User: The target is a LuxR family transcriptional regulator from Bacillales, and the binder is an 88-residue minibinder.
Target sequence: MSINVLLVDDHMLLLESLATVLEAEPSIHVVGTIADPSQLLEEILYLQPDVILMDIRIKTYNGLTLTKTILKNIPTMPIIILSGYDDDAYIQAAQNAGAKAFIKKEQSNEELIDVVKKVYAGYTLFPSFEKTLLTPKELEILQLIVLEKTSDMISKELAISKRTVEHHISSIIRKLSVHSRVGAVVKALEQGLVNKKKL
Starting binder sequence: MSILKRLYRRIMAGDAALGDPDVEARAPAMYREFERLLRDIDRALATTTDPEDRATLRLYRRAARSHEGMWAENVAAYRRRQRRRRGQ

Predicted structure:
Amino acid sequence: MSINVLLVDDHMLLLESLATVLEAEPSIHVVGTIADPSQLLEEILYLQPDVILMDIRIKTYNGLTLTKTILKNIPTMPIIILSGYDDDAYIQAAQNAGAKAFIKKEQSNEELIDVVKKVYAGYTLFPSFEKTLLTPKELEILQLIVLEKTSDMISKELAISKRTVEHHISSIIRKLSVHSRVGAVVKALEQGLVNKKKL
Amino acid sequence: MSILKRLYRRIMAGDAALGDPDVEARAPAMYREFERLLRDIDRALATTTDPEDRATLRLYRRAARSHEGMWAENVAAYRRRQRRRRGQ
């Protein structure tokens, strides 16, 4: 059984290294490497990958936005997000985009291969940082804070008590490792946890 | 590093300073930093044309103004404490 993997990353040396690592595993075959995702959907339909490894930043494109676009068209496509040194902050956004896993580029070859196999088998895998994931309610409240809604406004809009709203805000602040709701807003924007289009 | 990333880091450094045990002692310097940061954001807005970048800068400006207010409150607390120490 062979797992057909597509790599989407504009770092040519990294692509070559990842392809070599993956091809060393007998059950994995790299069907393509894409450095320019301008026609990514068409290439996916042609190459018929079983799993996609998607870098967060590919030239001028956002890999999480590309993930959302792919999944709108091919909802069952397993996508693994590759993160660089400073990209740990995007774990929640990757999960919200519908990715099946989030893995650091510096992880061991054995871990990369294991994640590919498990995602192919139907598992959804995220790092041990899942304690920091925002709940759907917390994401909803975070979006309203970004839109400058007060706790009273959020309370009325969501039909929950102001005390409950403030408990959620405290949880968001803790989970994002910030010290203020303003810090939460800025971090949320940078990490792609909120929709920039609604600003 | 882009102007947006540099501004982001400055805002987040201010947020991190709020968690410092000596937050009130830091407050005068942080207040002055956020005054400078607001000016730098306004300069970036004057030269930035991309709509998404402008939306991000406007959010950063609102955040920096809010942090400036928080730091002003910490400056007031710091000055009250210093007056008590000198007045003992």
């Amino acid at each position: 059984m062979s797992i057909n993997v597509l790599l989407v990353d504009d770092h040519m040396l990294l692509l070559e290294s990842l392809a070599t690592v993956l091809e060393a595993e007998p059950s994995i075959h790299v069907v393509g490497t894409i450095a320019d995702p301008s026609q990514l959907l068409e290439e996916i339909l042609y190459l018929q990958p079983d799993v996609i490894l998607m870098d967060i930043r590919i030239k001028t494109y956002n890999g999480l936005t590309l993930t959302k676009t792919i999944l709108k068209n091919i909802p069952t496509m397993p996508i693994i997000i590759l993160s660089g040194y400073d990209d740990d902050a995007y774990i929640q956004a990757a999960q919200n985009a519908g990715a099946k896993a989030f893995i650091k580029k510096e992880q061991s070859n054995e871990e990369l291969i294991d994640v590919v196999k498990k995602v192919y088998a139907g598992y959804t895998l995220f790092p041990s940082f899942e304690k920091t994931l925002l709940t759907p309610k917390e994401l909803e409240i975070l979006q309203l804070i970004v839109l400058e809604k007060t706790s009273d406004m959020i309370s009325k809009e969501l039909a929950i008590s102001k005390r409950t709203v403030e408990h959620h805000i405290s949880s968001i602040i803790r989970k994002l490792s910030v010290h203020s709701r303003v810090g939460a807003v800025v971090k949320a924007l940078e990490q792609g946890l909120v929709n920039k289009k609604k600003l | 590093m882009s102007i947006l990333k540099r501004l982001y880091r400055r805002i987040m450094a201010g947020d991190a300073a709020l968690g410092d045990p000596d937050v009130e002692a830091r407050a005068p310097a942080m207040y002055r930093e956020f005054e400078r940061l607001l000016r730098d954001i306004d300069r970036a807005l004057a030269t930035t044309t991309d709509p998404e970048d402008r939306a991000t800068l406007r959010l950063y400006r609102r955040a920096a103004r809010s942090h400036e207010g928080m730091w002003a409150e910490n400056v007031a607390a710091y000055r009250r404490r210093q007056r008590r120490r000198r007045g003992q």
Every structure here is computed, and every change in binding is a prediction, not a measurement. With the starting design as the reference, what does D15T do in the binder's helix 1?

Expert: D15T ranks far worse in the predictions, so the starting design remains the reference. The binder's D15 rests against V178, H179 and G183 of the target. Its side chain hydrogen-bonds to H179 and S180, including their backbones, and its own backbone also bonds to H179. With T15, the model finds no placement it can trust. A likely reason is that threonine is uncharged and shorter, a poor stand-in for a carboxylate amid so many polar contacts.

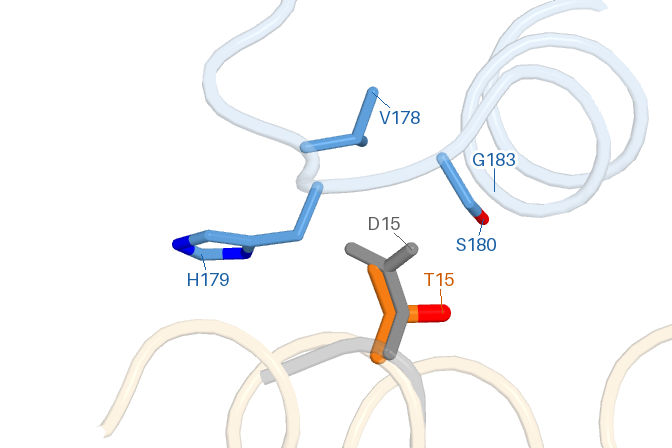
D15T, with the old side chain in gray, the new one in orange and the target's V178, H179, S180 and G183 in blue, the variant laid onto the earlier design's pose. Each close-up shows one of several predicted models, with close polar atoms joined by dashes; the description keeps to bonds found in a majority of the models.

User: Next is T56K, in the binder's helix 3. How does it compare?

Expert: It scores below the reference in the predictions and is not kept. T56 sits against the target's L189. K56 instead forms a salt bridge with the target's E190, but it also lies close to K196, another positive charge. Elsewhere, the binder's S66 gains contact with V182 while L59 loses V186. The repulsion from K196 may cancel much of what the salt bridge offers.

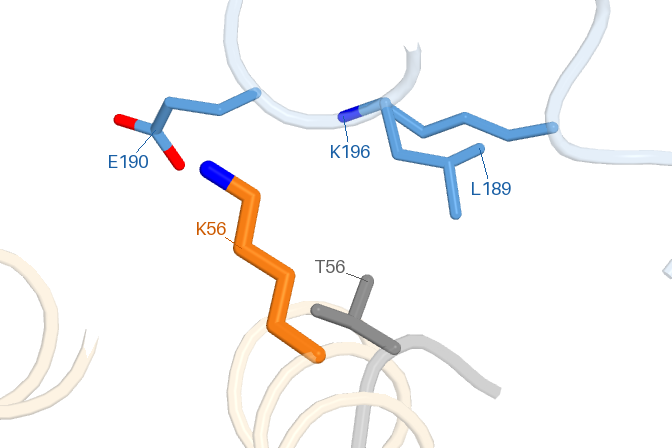
T56K beside the target's L189, E190 and K196.

User: What about Y60P, also in helix 3?

Expert: Y60P is predicted to rank far worse, and the reference stands. The binder's Y60 lies against V186 of the target; with P60, the model reaches no dependable placement at all. Proline generally disrupts helices, so the damage probably goes beyond the loss of one aromatic ring.

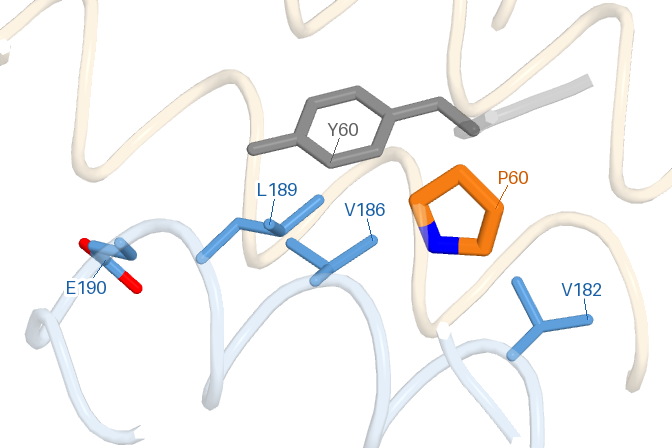
Y60P with the target's V182, V186, L189 and E190.

User: And L59V, one position earlier in that helix?

Expert: This change ranks better in the predictions, and the design carrying V59 becomes the reference. L59 touches the target's V185, V186, L189 and L199, whereas the smaller V59 keeps only L189 and L199. Around it, the binder's A55 now meets L199, and R62 gains a hydrogen bond to the backbone of V146, though D15 loses its contact with G183. Perhaps the slimmer side chain lets its neighbors settle closer, but the contacts alone don't prove that.

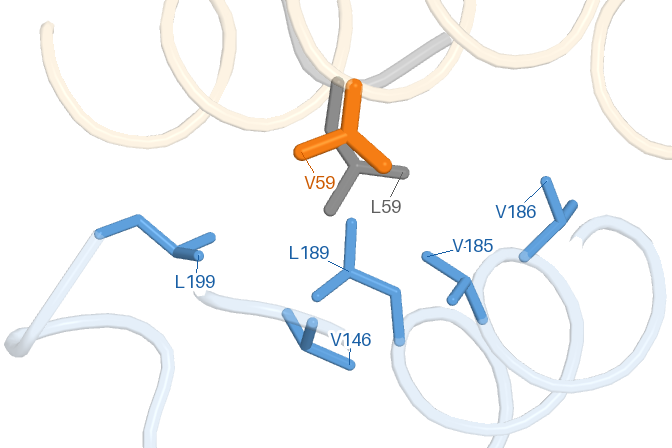
L59V with the target's V146, V185, V186, L189 and L199.

User: On that new reference, what happens with E24L in helix 2?

Expert: E24L scores above the reference in the predictions, so it is carried forward with L59V. Neither E24 nor L24 holds a steady contact with the target. What differs is elsewhere: the binder's L18 now rests against H179, and H67 hydrogen-bonds to S180. Those contacts fit a better rank, but how a change at position 24 would bring them about isn't clear.

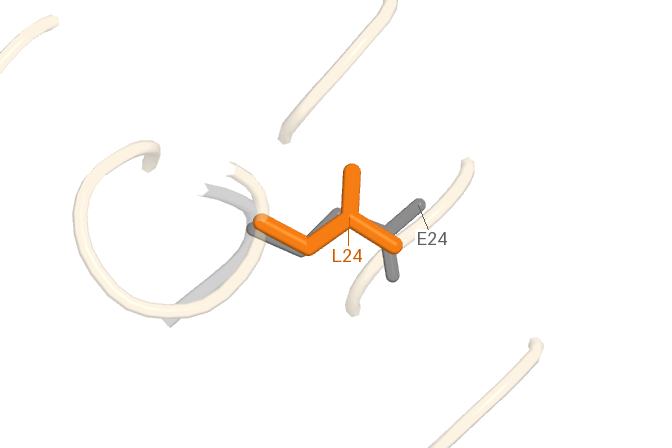
E24L, where no target residue is close enough to be drawn.

User: Now A63E, back in helix 3?

Expert: Its predicted rank is far worse, and the reference is unchanged. A63 only grazes the target's V182 and V186. The longer E63 presses on V182, V185 and V186, and the binder's M12 also picks up G183. So the change adds contacts and still loses, most likely because a negative charge gains little from a cluster of valines.

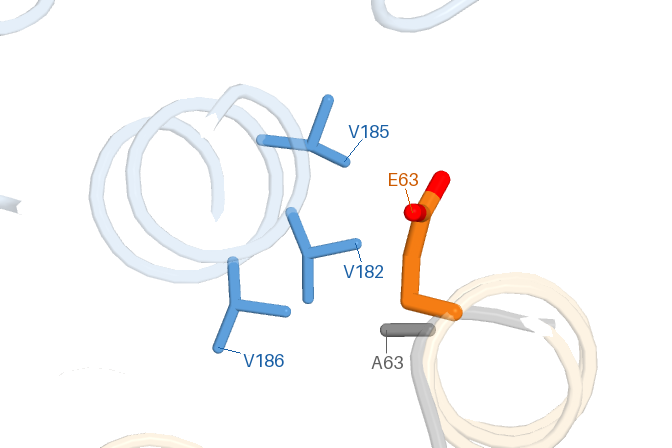
A63E with the target's V182, V185 and V186.

User: How does M12L in helix 1 fare?

Expert: M12L ranks level with the reference in the predictions, so it isn't adopted. M12 lies against the target's V186; L12 does the same and also touches K187. Both side chains are greasy and similar in size, which probably explains why the swap matters so little.

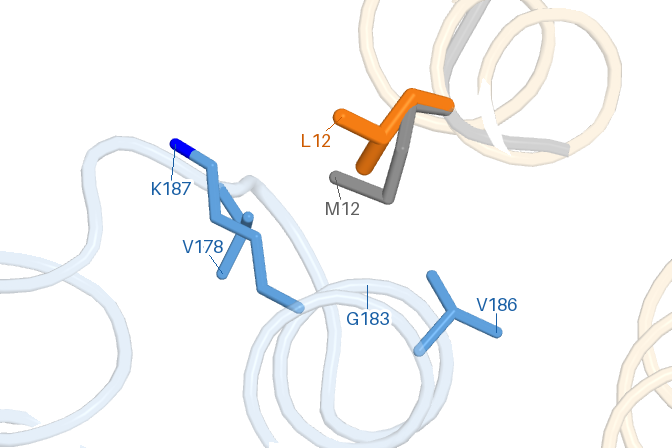
M12L with the target's V178, G183, V186 and K187, the old binder laid onto the new pose.

User: What does Y8R do, in the same helix?

Expert: It ranks worse in the predictions, and Y8 stays. The tyrosine contacts V186 and E190 of the target. R8 keeps both and adds a salt bridge with E190, while the binder's M12 gains G183. On contacts alone this looks like an improvement, so they don't explain the result; one possibility is that arginine, lacking an aromatic ring, suits V186 less well.

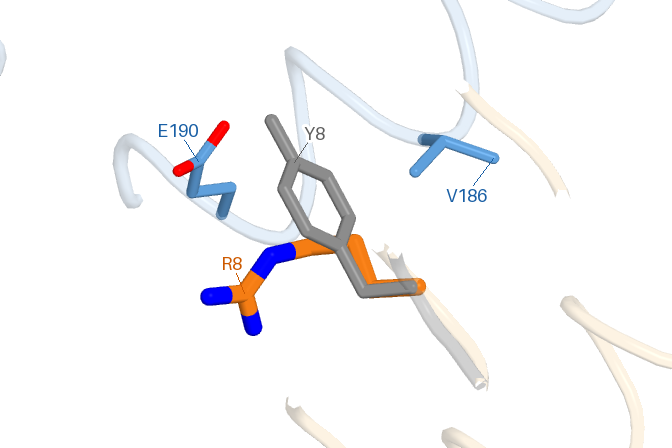
Y8R with the target's V186 and E190, the old binder laid onto the new pose.

User: Position 12 again, this time M12W?

Expert: M12W falls far below the reference in the predictions and is dropped. M12 touches V186 on the target, but with W12 the model no longer commits to a placement. Tryptophan is much bulkier than methionine, and there may simply be no room for it here.

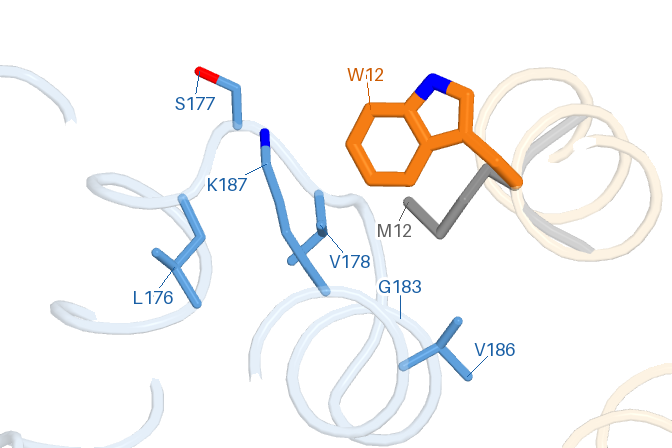
M12W with the target's L176, S177, V178, G183, V186 and K187.

User: And L18N, further along helix 1?

Expert: The predictions rank it worse, leaving the reference as it was. L18 rests against the target's H179, while N18 only brushes it. The binder's H67 also loses its hydrogen bond to S180. Asparagine is polar and offers less greasy surface than leucine, which would suit the weaker contact with H179.

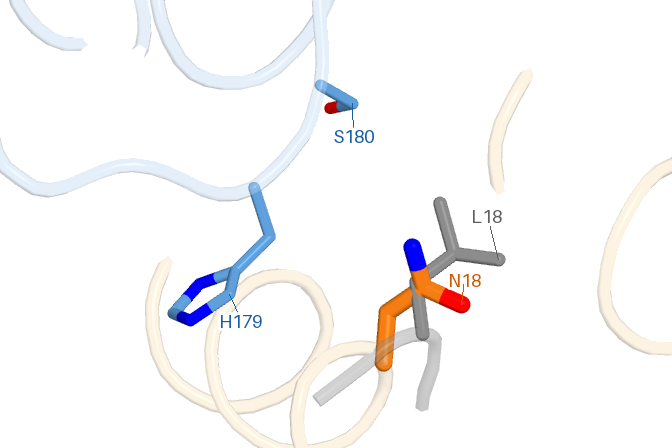
L18N with the target's H179 and S180.

User: Y8I puts a different side chain at position 8. Where does it land?

Expert: Far below the reference, in the predictions, so Y8 is kept again. I8 still touches V186 and E190, the same two target residues as the tyrosine. The listed loss is at a distance: the binder's H67 no longer hydrogen-bonds to S180. Isoleucine is greasy but neither aromatic nor polar, so the tyrosine's ring, its hydroxyl or both may matter here.

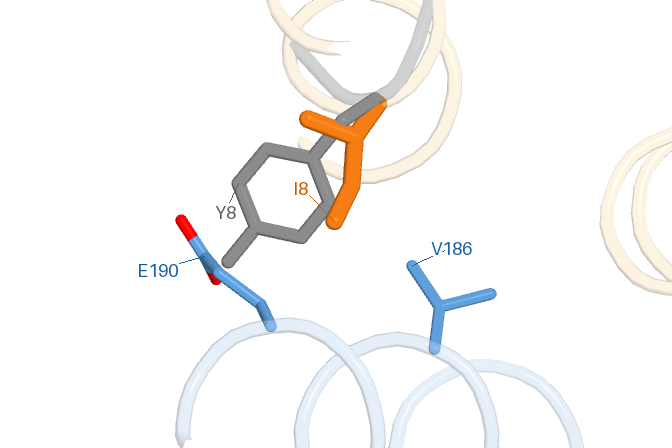
Y8I with the target's V186 and E190, the old binder laid onto the new pose.

User: What about H67F, in helix 3?

Expert: H67F ranks better in the predictions and joins L59V and E24L in the reference. H67 touches the target's V182 and hydrogen-bonds to S180. F67 gives up that bond but keeps V182. Among its binder neighbors, M12 gains G183, T56 gains L189 and S66 gains V182, while L18 loses H179. Phenylalanine is the greasier ring, which probably suits a valine better.

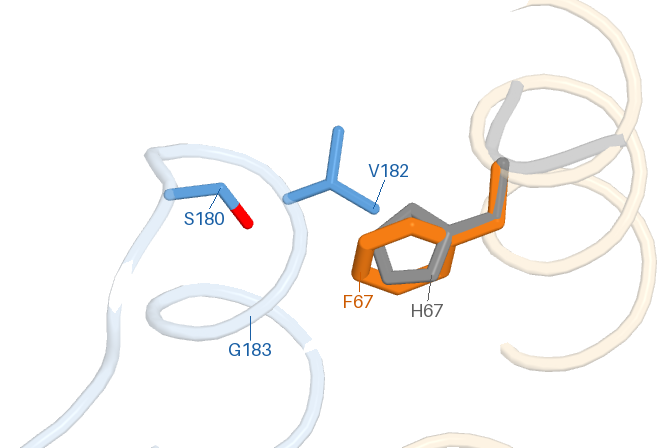
H67F with the target's S180, V182 and G183, the old binder laid onto the new pose.

User: Y60P was tried on the starting design. How does it do on the present reference?

Expert: It again ranks far worse in the predictions, and the reference holds. Y60 leans on the target's V186, but P60 has no steady contact, and the whole pose shifts. The binder's K5 loses its salt bridge with E190, Y8 loses E190 and I11 loses V186. Such widespread losses are consistent with proline disturbing the helix.

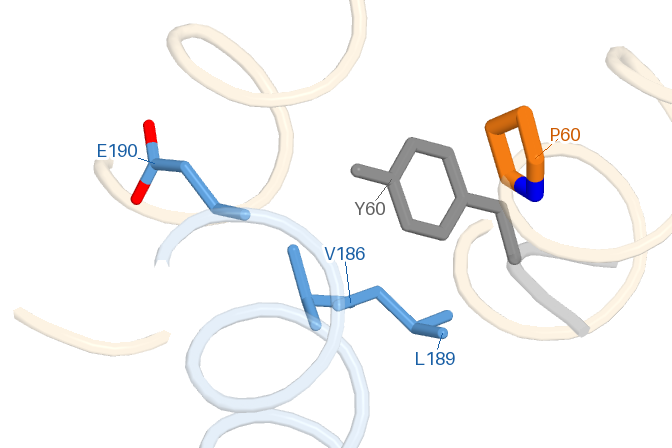
Y60P with the target's V186, L189 and E190.

User: And E52D, nearer the start of helix 3?

Expert: E52D makes essentially no difference to the predicted rank, so E52 stays. Neither side chain has a steady contact with the target, although the binder's T56 gains a hydrogen bond to K196. Aspartate keeps the negative charge and is only slightly shorter, in line with the flat result.

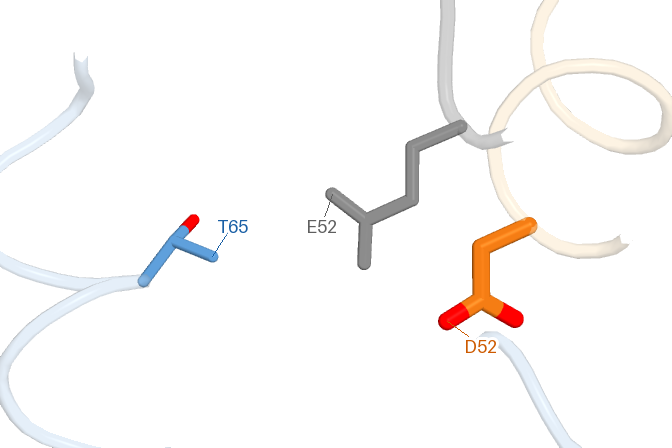
E52D, with the target's T65 drawn nearby.

User: A63D places the shorter acid at position 63. What is its outcome?

Expert: A63D ranks far worse in the predictions and is not adopted. A63 just grazes V182 and V186 of the target, and with D63 the model gives no reliable placement. As with A63E, a negative charge beside valines is the likely problem.

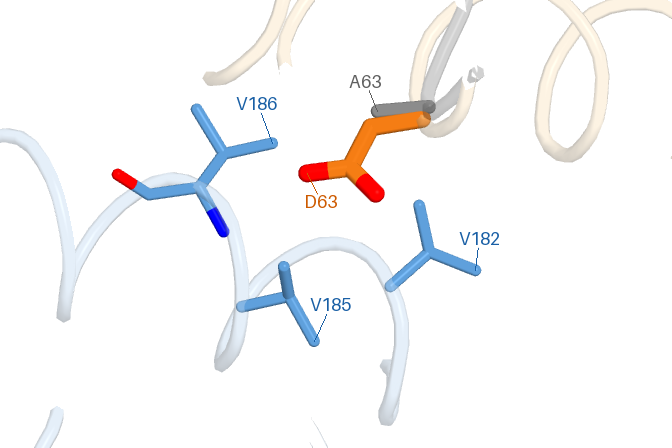
A63D with the target's V182, V185 and V186, the variant laid onto the earlier design's pose.

User: Which design comes out best overall, and what does this target want from a binder?

Expert: The best is the starting design with L59V + E24L + H67F, predicted to rank far better than the start.
Final binder sequence: MSILKRLYRRIMAGDAALGDPDVLARAPAMYREFERLLRDIDRALATTTDPEDRATLRVYRRAARSFEGMWAENVAAYRRRQRRRRGQ

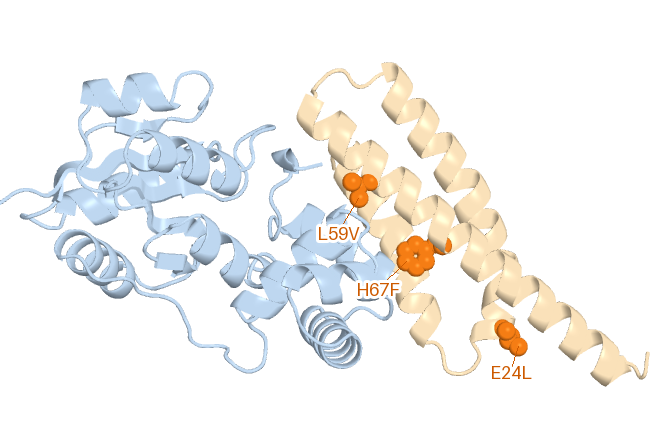
The whole final complex, with the target in pale blue, the binder in pale orange and the side chains that differ from the start as orange spheres.

The predictions favor a binder that lays two helices, 1 and 3, over a greasy patch on the target centered on V182, V186 and L189, with polar anchors at its edges. In helix 1, D15 carries the polar contacts to H179 and S180, and an acid there looks worth keeping, though only threonine was tried in its place. Y8 is best left as tyrosine, since both arginine and isoleucine rank lower despite touching the same residues. Position 12 accepts methionine or leucine but not tryptophan, and position 18 favors leucine over asparagine.

In helix 3, the favored choices are valine at 59 and phenylalanine at 67, both facing greasy target residues. Position 63 should stay small and uncharged: both acids rank far worse there. Lysine at 56 is best avoided near K196, and proline at 60 fails in both backgrounds, which says more about proline than about which other residues might work. K5 and R62 form salt bridges with E190 and E148, and I11 touches V186; none of the three was varied, so their value is inferred from contacts alone.

The gain from E24L remains unexplained by any direct contact. The broader lesson is that more contacts don't guarantee a better predicted rank: A63E and Y8R both add some and lose, while L59V trims its own and wins.